User: A proline in a loop just past a charged helix marks this site on 4a-hydroxytetrahydrobiopterin dehydratase from a Gammaproteobacteria bacterium. The binder is an antibody Fv, numbered sequentially along each chain.

Target: MGNVEQGIRERLARELPQWSLEQDHLRRHYATGGWRTSMLLANGISHLAELAWHHPDLEVSWGGVVVRLRTHSENAITDKDFELAAMIEQSATWRPAEGSSLEGAPRQGQWRYLDEA

Starting design: VH: DVQLQESGPSLVKPSQTLSLTCSVTGDSSKYFYWSWIRKFPGNRLEYMGYVMKSGYSLYNPSLKSRISITRDTSKNQYYLDLNSVTTEDTATYYCANGALDYWGQGTLVTVSA VL: DIVLTQSPATLSVTPGNSVSLSCRASQSISNNLHWYQQKSHESPRLLIKYVSTLESGIPSRFRGRGRGTRFRLSINSVETEDFGMYFCQQNNLGMYTFGGGTKLEIK

Predicted complex (target, then binder):
Amino acid sequence: MGNVEQGIRERLARELPQWSLEQDHLRRHYATGGWRTSMLLANGISHLAELAWHHPDLEVSWGGVVVRLRTHSENAITDKDFELAAMIEQSATWRPAEGSSLEGAPRQGQWRYLDEA
Amino acid sequence: DVQLQESGPSLVKPSQTLSLTCSVTGDSSKYFYWSWIRKFPGNRLEYMGYVMKSGYSLYNPSLKSRISITRDTSKNQYYLDLNSVTTEDTATYYCANGALDYWGQGTLVTVSA
Amino acid sequence: DIVLTQSPATLSVTPGNSVSLSCRASQSISNNLHWYQQKSHESPRLLIKYVSTLESGIPSRFRGRGRGTRFRLSINSVETEDFGMYFCQQNNLGMYTFGGGTKLEIK
Repeated sequence: MGNVEQGIRERLARELPQWSLEQDHLRRHYATGGWRTSMLLANGISHLAELAWHHPDLEVSWGGVVVRLRTHSENAITDKDFELAAMIEQSATWRPAEGSSLEGAPRQGQWRYLDEA
Repeated sequence: DVQLQESGPSLVKPSQTLSLTCSVTGDSSKYFYWSWIRKFPGNRLEYMGYVMKSGYSLYNPSLKSRISITRDTSKNQYYLDLNSVTTEDTATYYCANGALDYWGQGTLVTVSA
Repeated sequence: DIVLTQSPATLSVTPGNSVSLSCRASQSISNNLHWYQQKSHESPRLLIKYVSTLESGIPSRFRGRGRGTRFRLSINSVETEDFGMYFCQQNNLGMYTFGGGTKLEIK
């Protein structure tokens, strides 16, 4: 494993534990409970990508969304990829703080947002 | 860089909930998630799970029905609750940063009648 | 899930001799294998990351090697400060697992 790849893997382990380095992309799989949630998530990711003006590759299916990030103009993984990945992760996994009047999405049943591992 | 300290009761009765607090001091701005680990009397380590600043938690499947890891970022504190404990849960409990670089000193919790 | 099996469970050695500890993974983990040391009354300390990269401040007498499913930690010329527990560890998307440990003790 090259020094650059090890550095990326170390940063992922520290910052984004559910993301991996695969085929020179940062990769994340969000498992969902069905097409409705997959499309909601994909739209949310698209919204963040437009605001950030940095765009992932998305694979949307009934079972979830796969996100892949790379900076094509530099033919490398850059801070842009990590920063957008962090925005996506924070949004997709967000839960209300302790004591919030917001209950957060159901963790179980047909209305859950993400399938939890 | 950061200091971690576990606190909570050292003795818990069977069937009760074990509740521990990890207090983090120092510059925690570069740390993204926090882990709980325990060491049993036979020196076996078990990773229990983590909580992210976002509130997302990931748990060891063997504990999933009994464990809750939560956070209060305003206090820079992270909490472990383990329900329905038995003597098998007697262990030294550690908190650590997510990637397990920095560990607290550990707290021994004994479960006995 | 990935199981890490360490052997031997206990290793008795006279200071000055060299030792080798084994860790086997139940499936390939590529080079995602790390080694921790825990001395009596201390918290675990990272020794080696990604099979062979020494953590800052770790003496060069520690050496790691392996790939895939078979990994070893070697300690050349064991010193009295080296006695304690040694654990291998891997990370699978935030789910960390540890080997059962090898106790290194004075003969």

Where does it sit?

Advisor: Heavy Tyr33, heavy Tyr50 and light Gly94 surround that proline, target Pro17. Light Tyr50 lies against the helix, and heavy CDR-H2 reaches target Thr93 and Arg95. All structures here are predicted, and each effect on binding is a computed judgment of the interface, not a measurement. The template is the best design so far.

User: The first trial changes heavy glycine 55 to asparagine and light tyrosine 96 to histidine. Which way does binding move?

Advisor: Upward: predicted binding improves, and both substitutions enter the template. Heavy Gly55 only grazes target Arg95, whereas asparagine rests against it and hydrogen-bonds to its backbone. Light position 96 loses a faint touch on target Ala13. The new bond is a plausible cause, though neither substitution is tested alone.

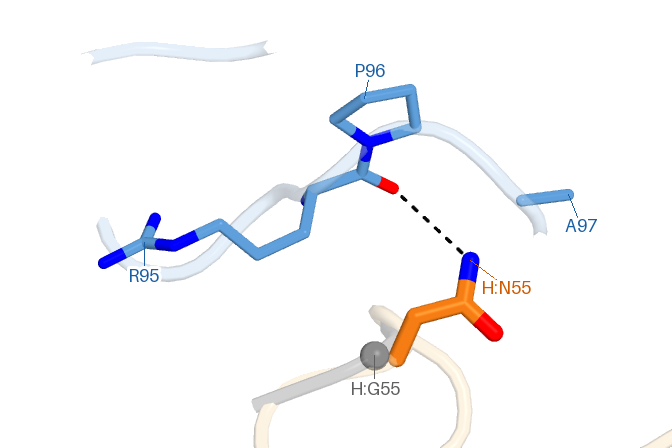
Heavy glycine 55 to asparagine beside target Arg95, Pro96 and Ala97, with the old side chain gray, the new orange and the target blue. Each close-up shows one of several predicted models, with close polar atoms joined by dashes; the description keeps to bonds found in a majority of the models.

User: After heavy tyrosine 50 to asparagine and heavy serine 54 to histidine, does binding go down?

Advisor: Yes, predicted binding falls sharply, and the variant has no reliable placement. In the template, heavy Tyr50 contacts target Pro17 and Gln18, while heavy Ser54 hydrogen-bonds to target Thr93 and the Arg95 backbone. Asparagine may be too short, or histidine too bulky.

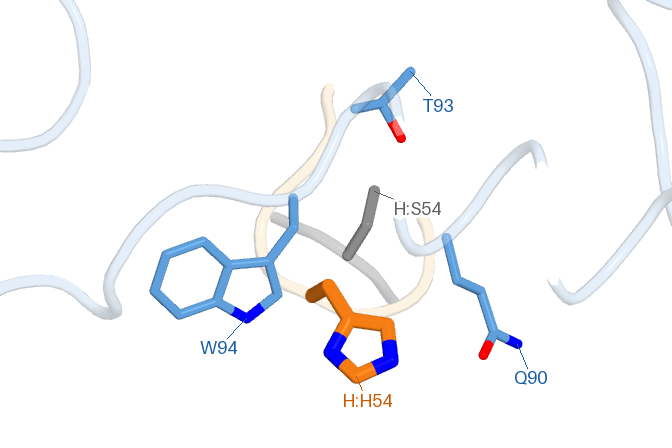
Heavy serine 54 to histidine near target Gln90, Thr93 and Trp94.

User: True or false: heavy phenylalanine 32 to lysine with light asparagine 91 to tyrosine would outperform the template.

Advisor: True, as predicted, and both carry forward. Heavy Lys32 lies against target Glu15 as phenylalanine does, now with a complementary charge. In CDR-L3, light Asn91 scarcely reaches target Ala13, but tyrosine covers it and hydrogen-bonds to the Pro17 backbone. Either could help.

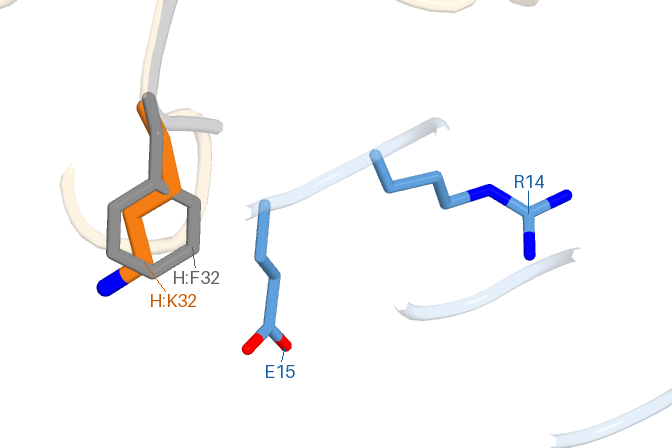
Heavy phenylalanine 32 to lysine near target Arg14 and Glu15.

User: How does heavy tyrosine 50 to leucine with light tyrosine 50 to proline compare?

Advisor: Its predicted affinity falls far short, and no dependable pose emerges. One lost ring normally meets target Pro17; the other, on the light chain, spans target Met1, Gln6, Arg9 and Glu10. Proline can hardly cover that surface and may distort CDR-L2.

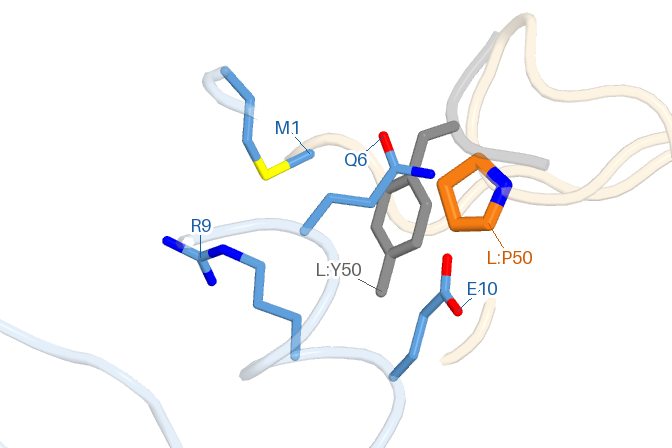
Light tyrosine 50 to proline, overlaid on the template's pose, with target Met1, Gln6, Arg9 and Glu10.

User: Do heavy asparagine 55 to glycine, light tyrosine 91 to asparagine and light methionine 95 to lysine together raise, lower or preserve binding?

Advisor: They lower predicted binding. The two reversions give up backbone hydrogen bonds to target Arg95 and Pro17. Light Lys95 reaches target Ala117, where methionine has no lasting contact, but that apparently fails to compensate.

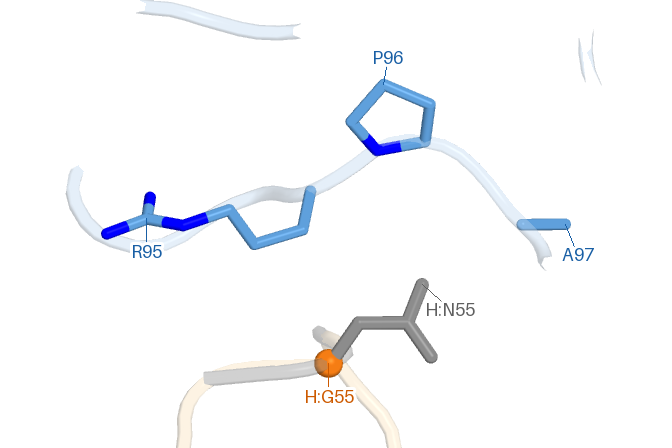
Heavy asparagine 55 to glycine near target Arg95, Pro96 and Ala97.

User: I can only afford improvements. Does heavy lysine 32 to asparagine with heavy asparagine 55 to glycine qualify?

Advisor: It doesn't; computed binding drops steeply. Heavy Asn32 hydrogen-bonds to the backbone of target Glu15 but lacks lysine's charge, and heavy Gly55 again loses the bond to target Arg95. Heavy Arg71 gains backbone bonds there, yet heavy Tyr33 and Met52 lose packing on target Arg14 and Pro17, respectively.

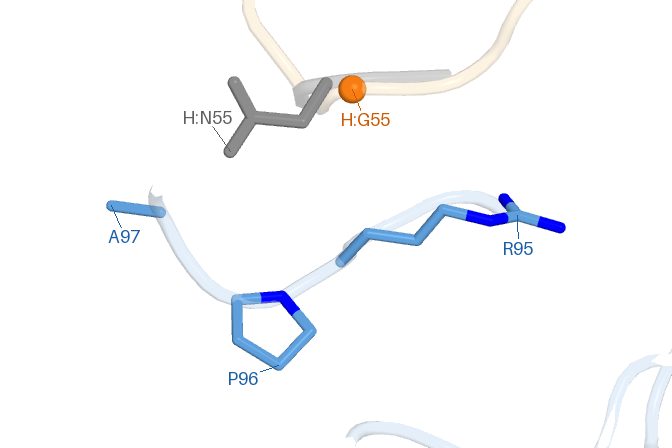
Heavy asparagine 55 to glycine, with target Arg95, Pro96 and Ala97.

User: Which direction does binding take with light tyrosine 50 to glutamine and light leucine 93 to isoleucine?

Advisor: Far downward, by prediction. Light Gln50 keeps target Gln6 and Arg9 but loses Met1 and Glu10, suggesting that a broad ring suits this helix face. Light Ile93 still touches target Gln18 and adds Ser20, but loses the backbone hydrogen bond to Gln18, which may also cost.

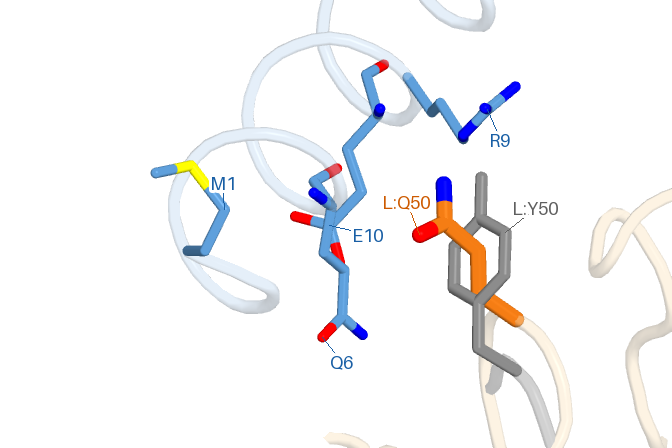
Light tyrosine 50 to glutamine against target Met1, Gln6, Arg9 and Glu10.

User: Is binding reduced by heavy tyrosine 56 to glycine, heavy serine 57 to threonine and light asparagine 32 to aspartate?

Advisor: No, it is predicted to rise instead, and all three join the template. Light Asp32 forms a salt bridge with target Arg9, where asparagine has no stable contact, and light Tyr50 gains a bond to the target Glu10 backbone. These may outweigh the packing that heavy Gly56 gives up on target Thr93. Heavy position 57 makes no lasting contact either way.

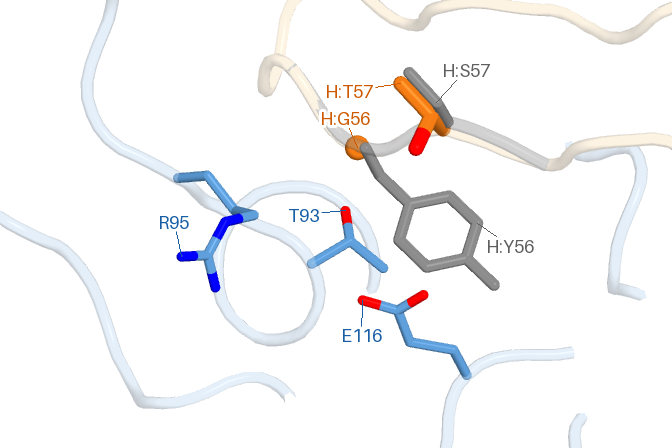
Heavy tyrosine 56 to glycine and serine 57 to threonine near target Thr93, Arg95 and Glu116.

User: True or false: heavy lysine 53 to arginine with light glycine 94 to proline would beat the template.

Advisor: False, it is expected to do much worse. Either residue at heavy position 53 merely brushes target Gln90. Light Gly94, however, bonds backbone to backbone with target Pro17. Proline has no amide hydrogen to donate, and that bond disappears, as does light Tyr91's packing on target Ala13.

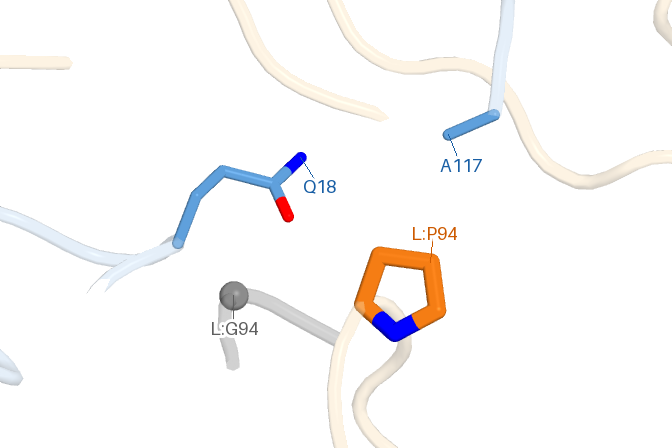
Light glycine 94 to proline near target Gln18 and Ala117, with the old binder overlaid on the new pose.

User: How does affinity compare after heavy lysine 32 to aspartate, heavy tyrosine 33 to methionine and light aspartate 32 to tryptophan?

Advisor: It is predicted to be far weaker, with no trustworthy pose. Heavy Asp32 would put like charge beside target Glu15, heavy Met33 removes the ring covering target Ala13, Arg14 and Pro17, and light Trp32 cannot form the salt bridge to target Arg9. Any could be responsible.

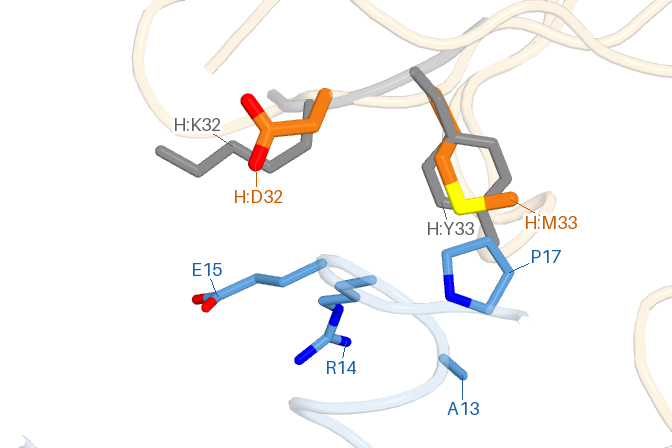
Heavy tyrosine 33 to methionine and lysine 32 to aspartate, overlaid on the template's pose, with target Ala13, Arg14, Glu15 and Pro17.

User: Does light asparagine 31 to aspartate with light aspartate 32 to asparagine raise, lower or preserve binding?

Advisor: It roughly preserves predicted binding, so the template stays. Light position 31 trades contact with target Met1 for the salt bridge to Arg9, and light Asn32 hydrogen-bonds to that arginine. The charge seems to serve from either CDR-L1 position.

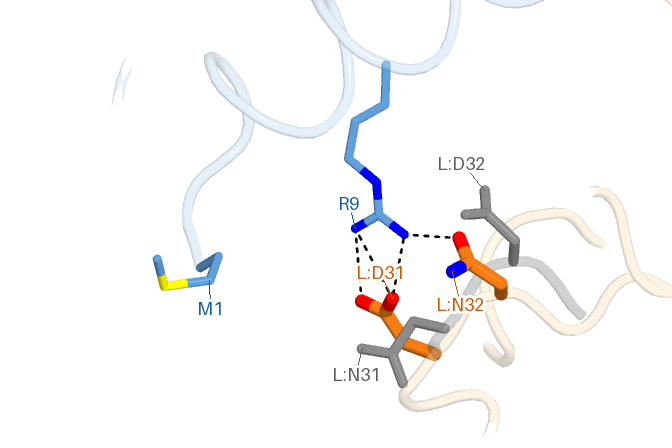
Light asparagine 31 to aspartate and aspartate 32 to asparagine near target Met1 and Arg9.

User: Does heavy aspartate 101 to asparagine with light aspartate 32 to threonine qualify as an improvement?

Advisor: It doesn't; modelled binding falls heavily and the placement becomes uncertain. In the template, heavy Asp101 pairs with target Arg14 and light Asp32 with target Arg9. Neutralizing both removes both salt bridges, a likely reason for the fall.

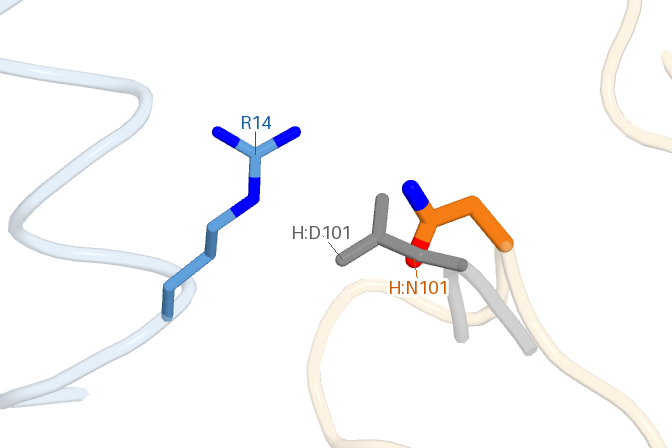
Heavy aspartate 101 to asparagine, overlaid on the template's pose, with target Arg14.

User: Which way does binding go with heavy tyrosine 33 to aspartate and light tyrosine 91 to valine?

Advisor: Sharply downward in the prediction, without a credible pose. Both tyrosines contact target Ala13 and Pro17 in the template. The smaller replacements probably leave this largely nonpolar patch uncovered.

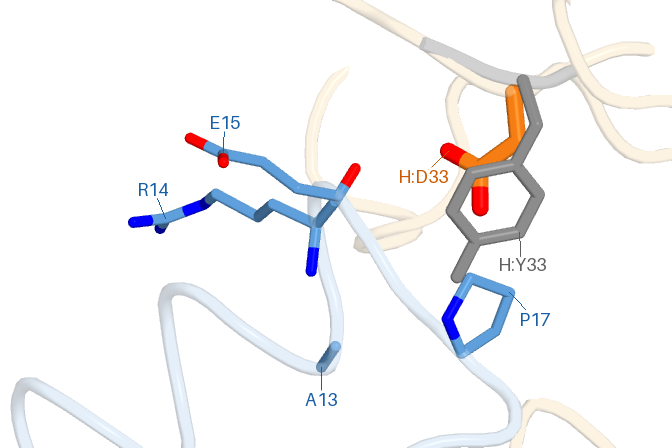
Heavy tyrosine 33 to aspartate, overlaid on the template's pose, with target Ala13, Arg14, Glu15 and Pro17.

User: Does binding drop after heavy tyrosine 33 to phenylalanine and light asparagine 31 to tryptophan?

Advisor: No, predicted binding stays about level, and the template is kept. Heavy Phe33 loses the hydrogen bond and packing with target Ala13 but retains Arg14 and Pro17. Light Trp31 touches target Met1, as asparagine does. At heavy position 33, the ring seems to matter more than the hydroxyl.

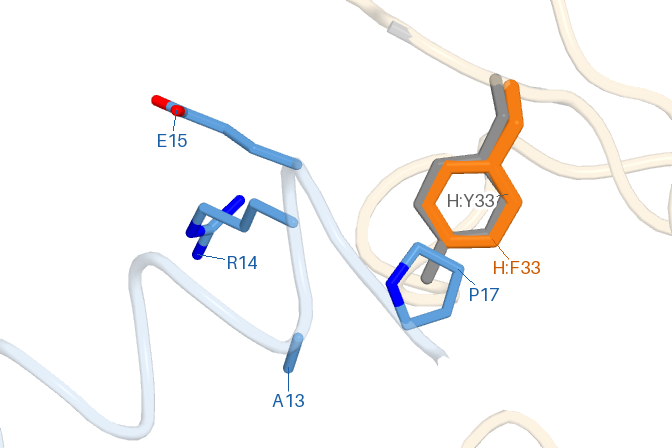
Heavy tyrosine 33 to phenylalanine beside target Ala13, Arg14, Glu15 and Pro17.

User: True or false: heavy asparagine 55 to glutamine with light glycine 94 to asparagine would outperform the template.

Advisor: False, it is predicted to underperform by a wide margin. The longer heavy Gln55 touches target Arg95 and Ala97 but loses the backbone hydrogen bond. Light Asn94 loses the bond to target Pro17, as proline does, hinting that this spot leaves little room for a side chain.

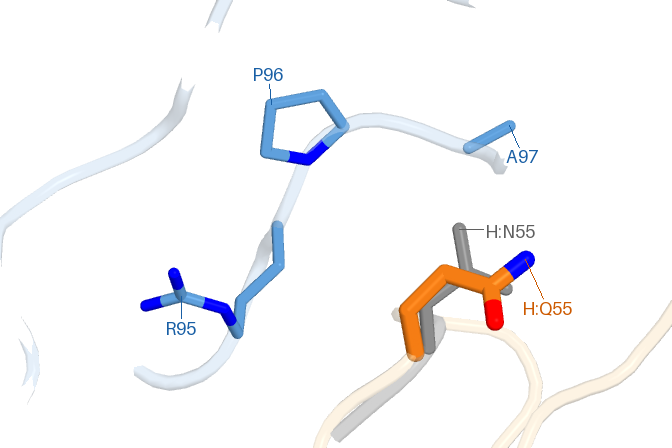
Heavy asparagine 55 to glutamine near target Arg95, Pro96 and Ala97.

User: Which design is best overall, and what does this target want?

Advisor: The template from the eighth trial is best, with a confidently modelled interface and predicted binding far better than the start: VH: DVQLQESGPSLVKPSQTLSLTCSVTGDSSKYKYWSWIRKFPGNRLEYMGYVMKSNGTLYNPSLKSRISITRDTSKNQYYLDLNSVTTEDTATYYCANGALDYWGQGTLVTVSA VL: DIVLTQSPATLSVTPGNSVSLSCRASQSISNDLHWYQQKSHESPRLLIKYVSTLESGIPSRFRGRGRGTRFRLSINSVETEDFGMYFCQQYNLGMHTFGGGTKLEIK

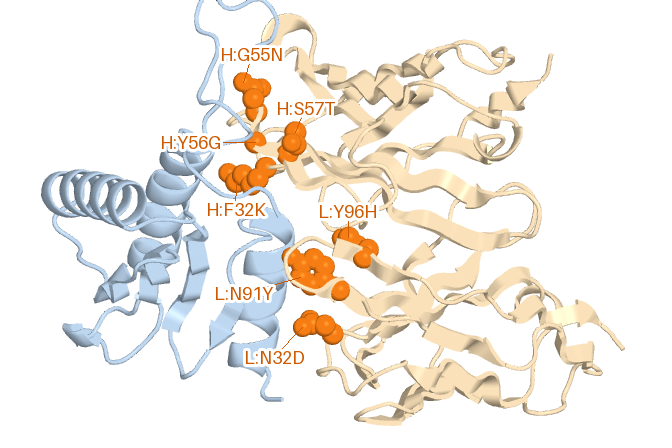
The whole final complex, with the target pale blue, the binder pale orange and side chains that differ from the start as orange spheres.

Advisor: The predictions favor aromatic rings at heavy 33, heavy 50 and light 91 around target Ala13 and Pro17, and tyrosine at light 50 across the helix. They favor complementary charges: aspartate at light 31 or 32 for target Arg9, heavy Asp101 for target Arg14, and heavy Lys32 beside target Glu15. Exposed target backbone appears to suit small partners, with light Gly94 at Pro17 and heavy Ser54 and Asn55 at Arg95.

Since the substitutions come in groups, each preference is an inference. On that basis, avoid replacing those rings with nonaromatic residues, neutralizing both aspartates, placing an acid beside target Glu15, enlarging light 94 or heavy 54, or changing the length of heavy Asn55.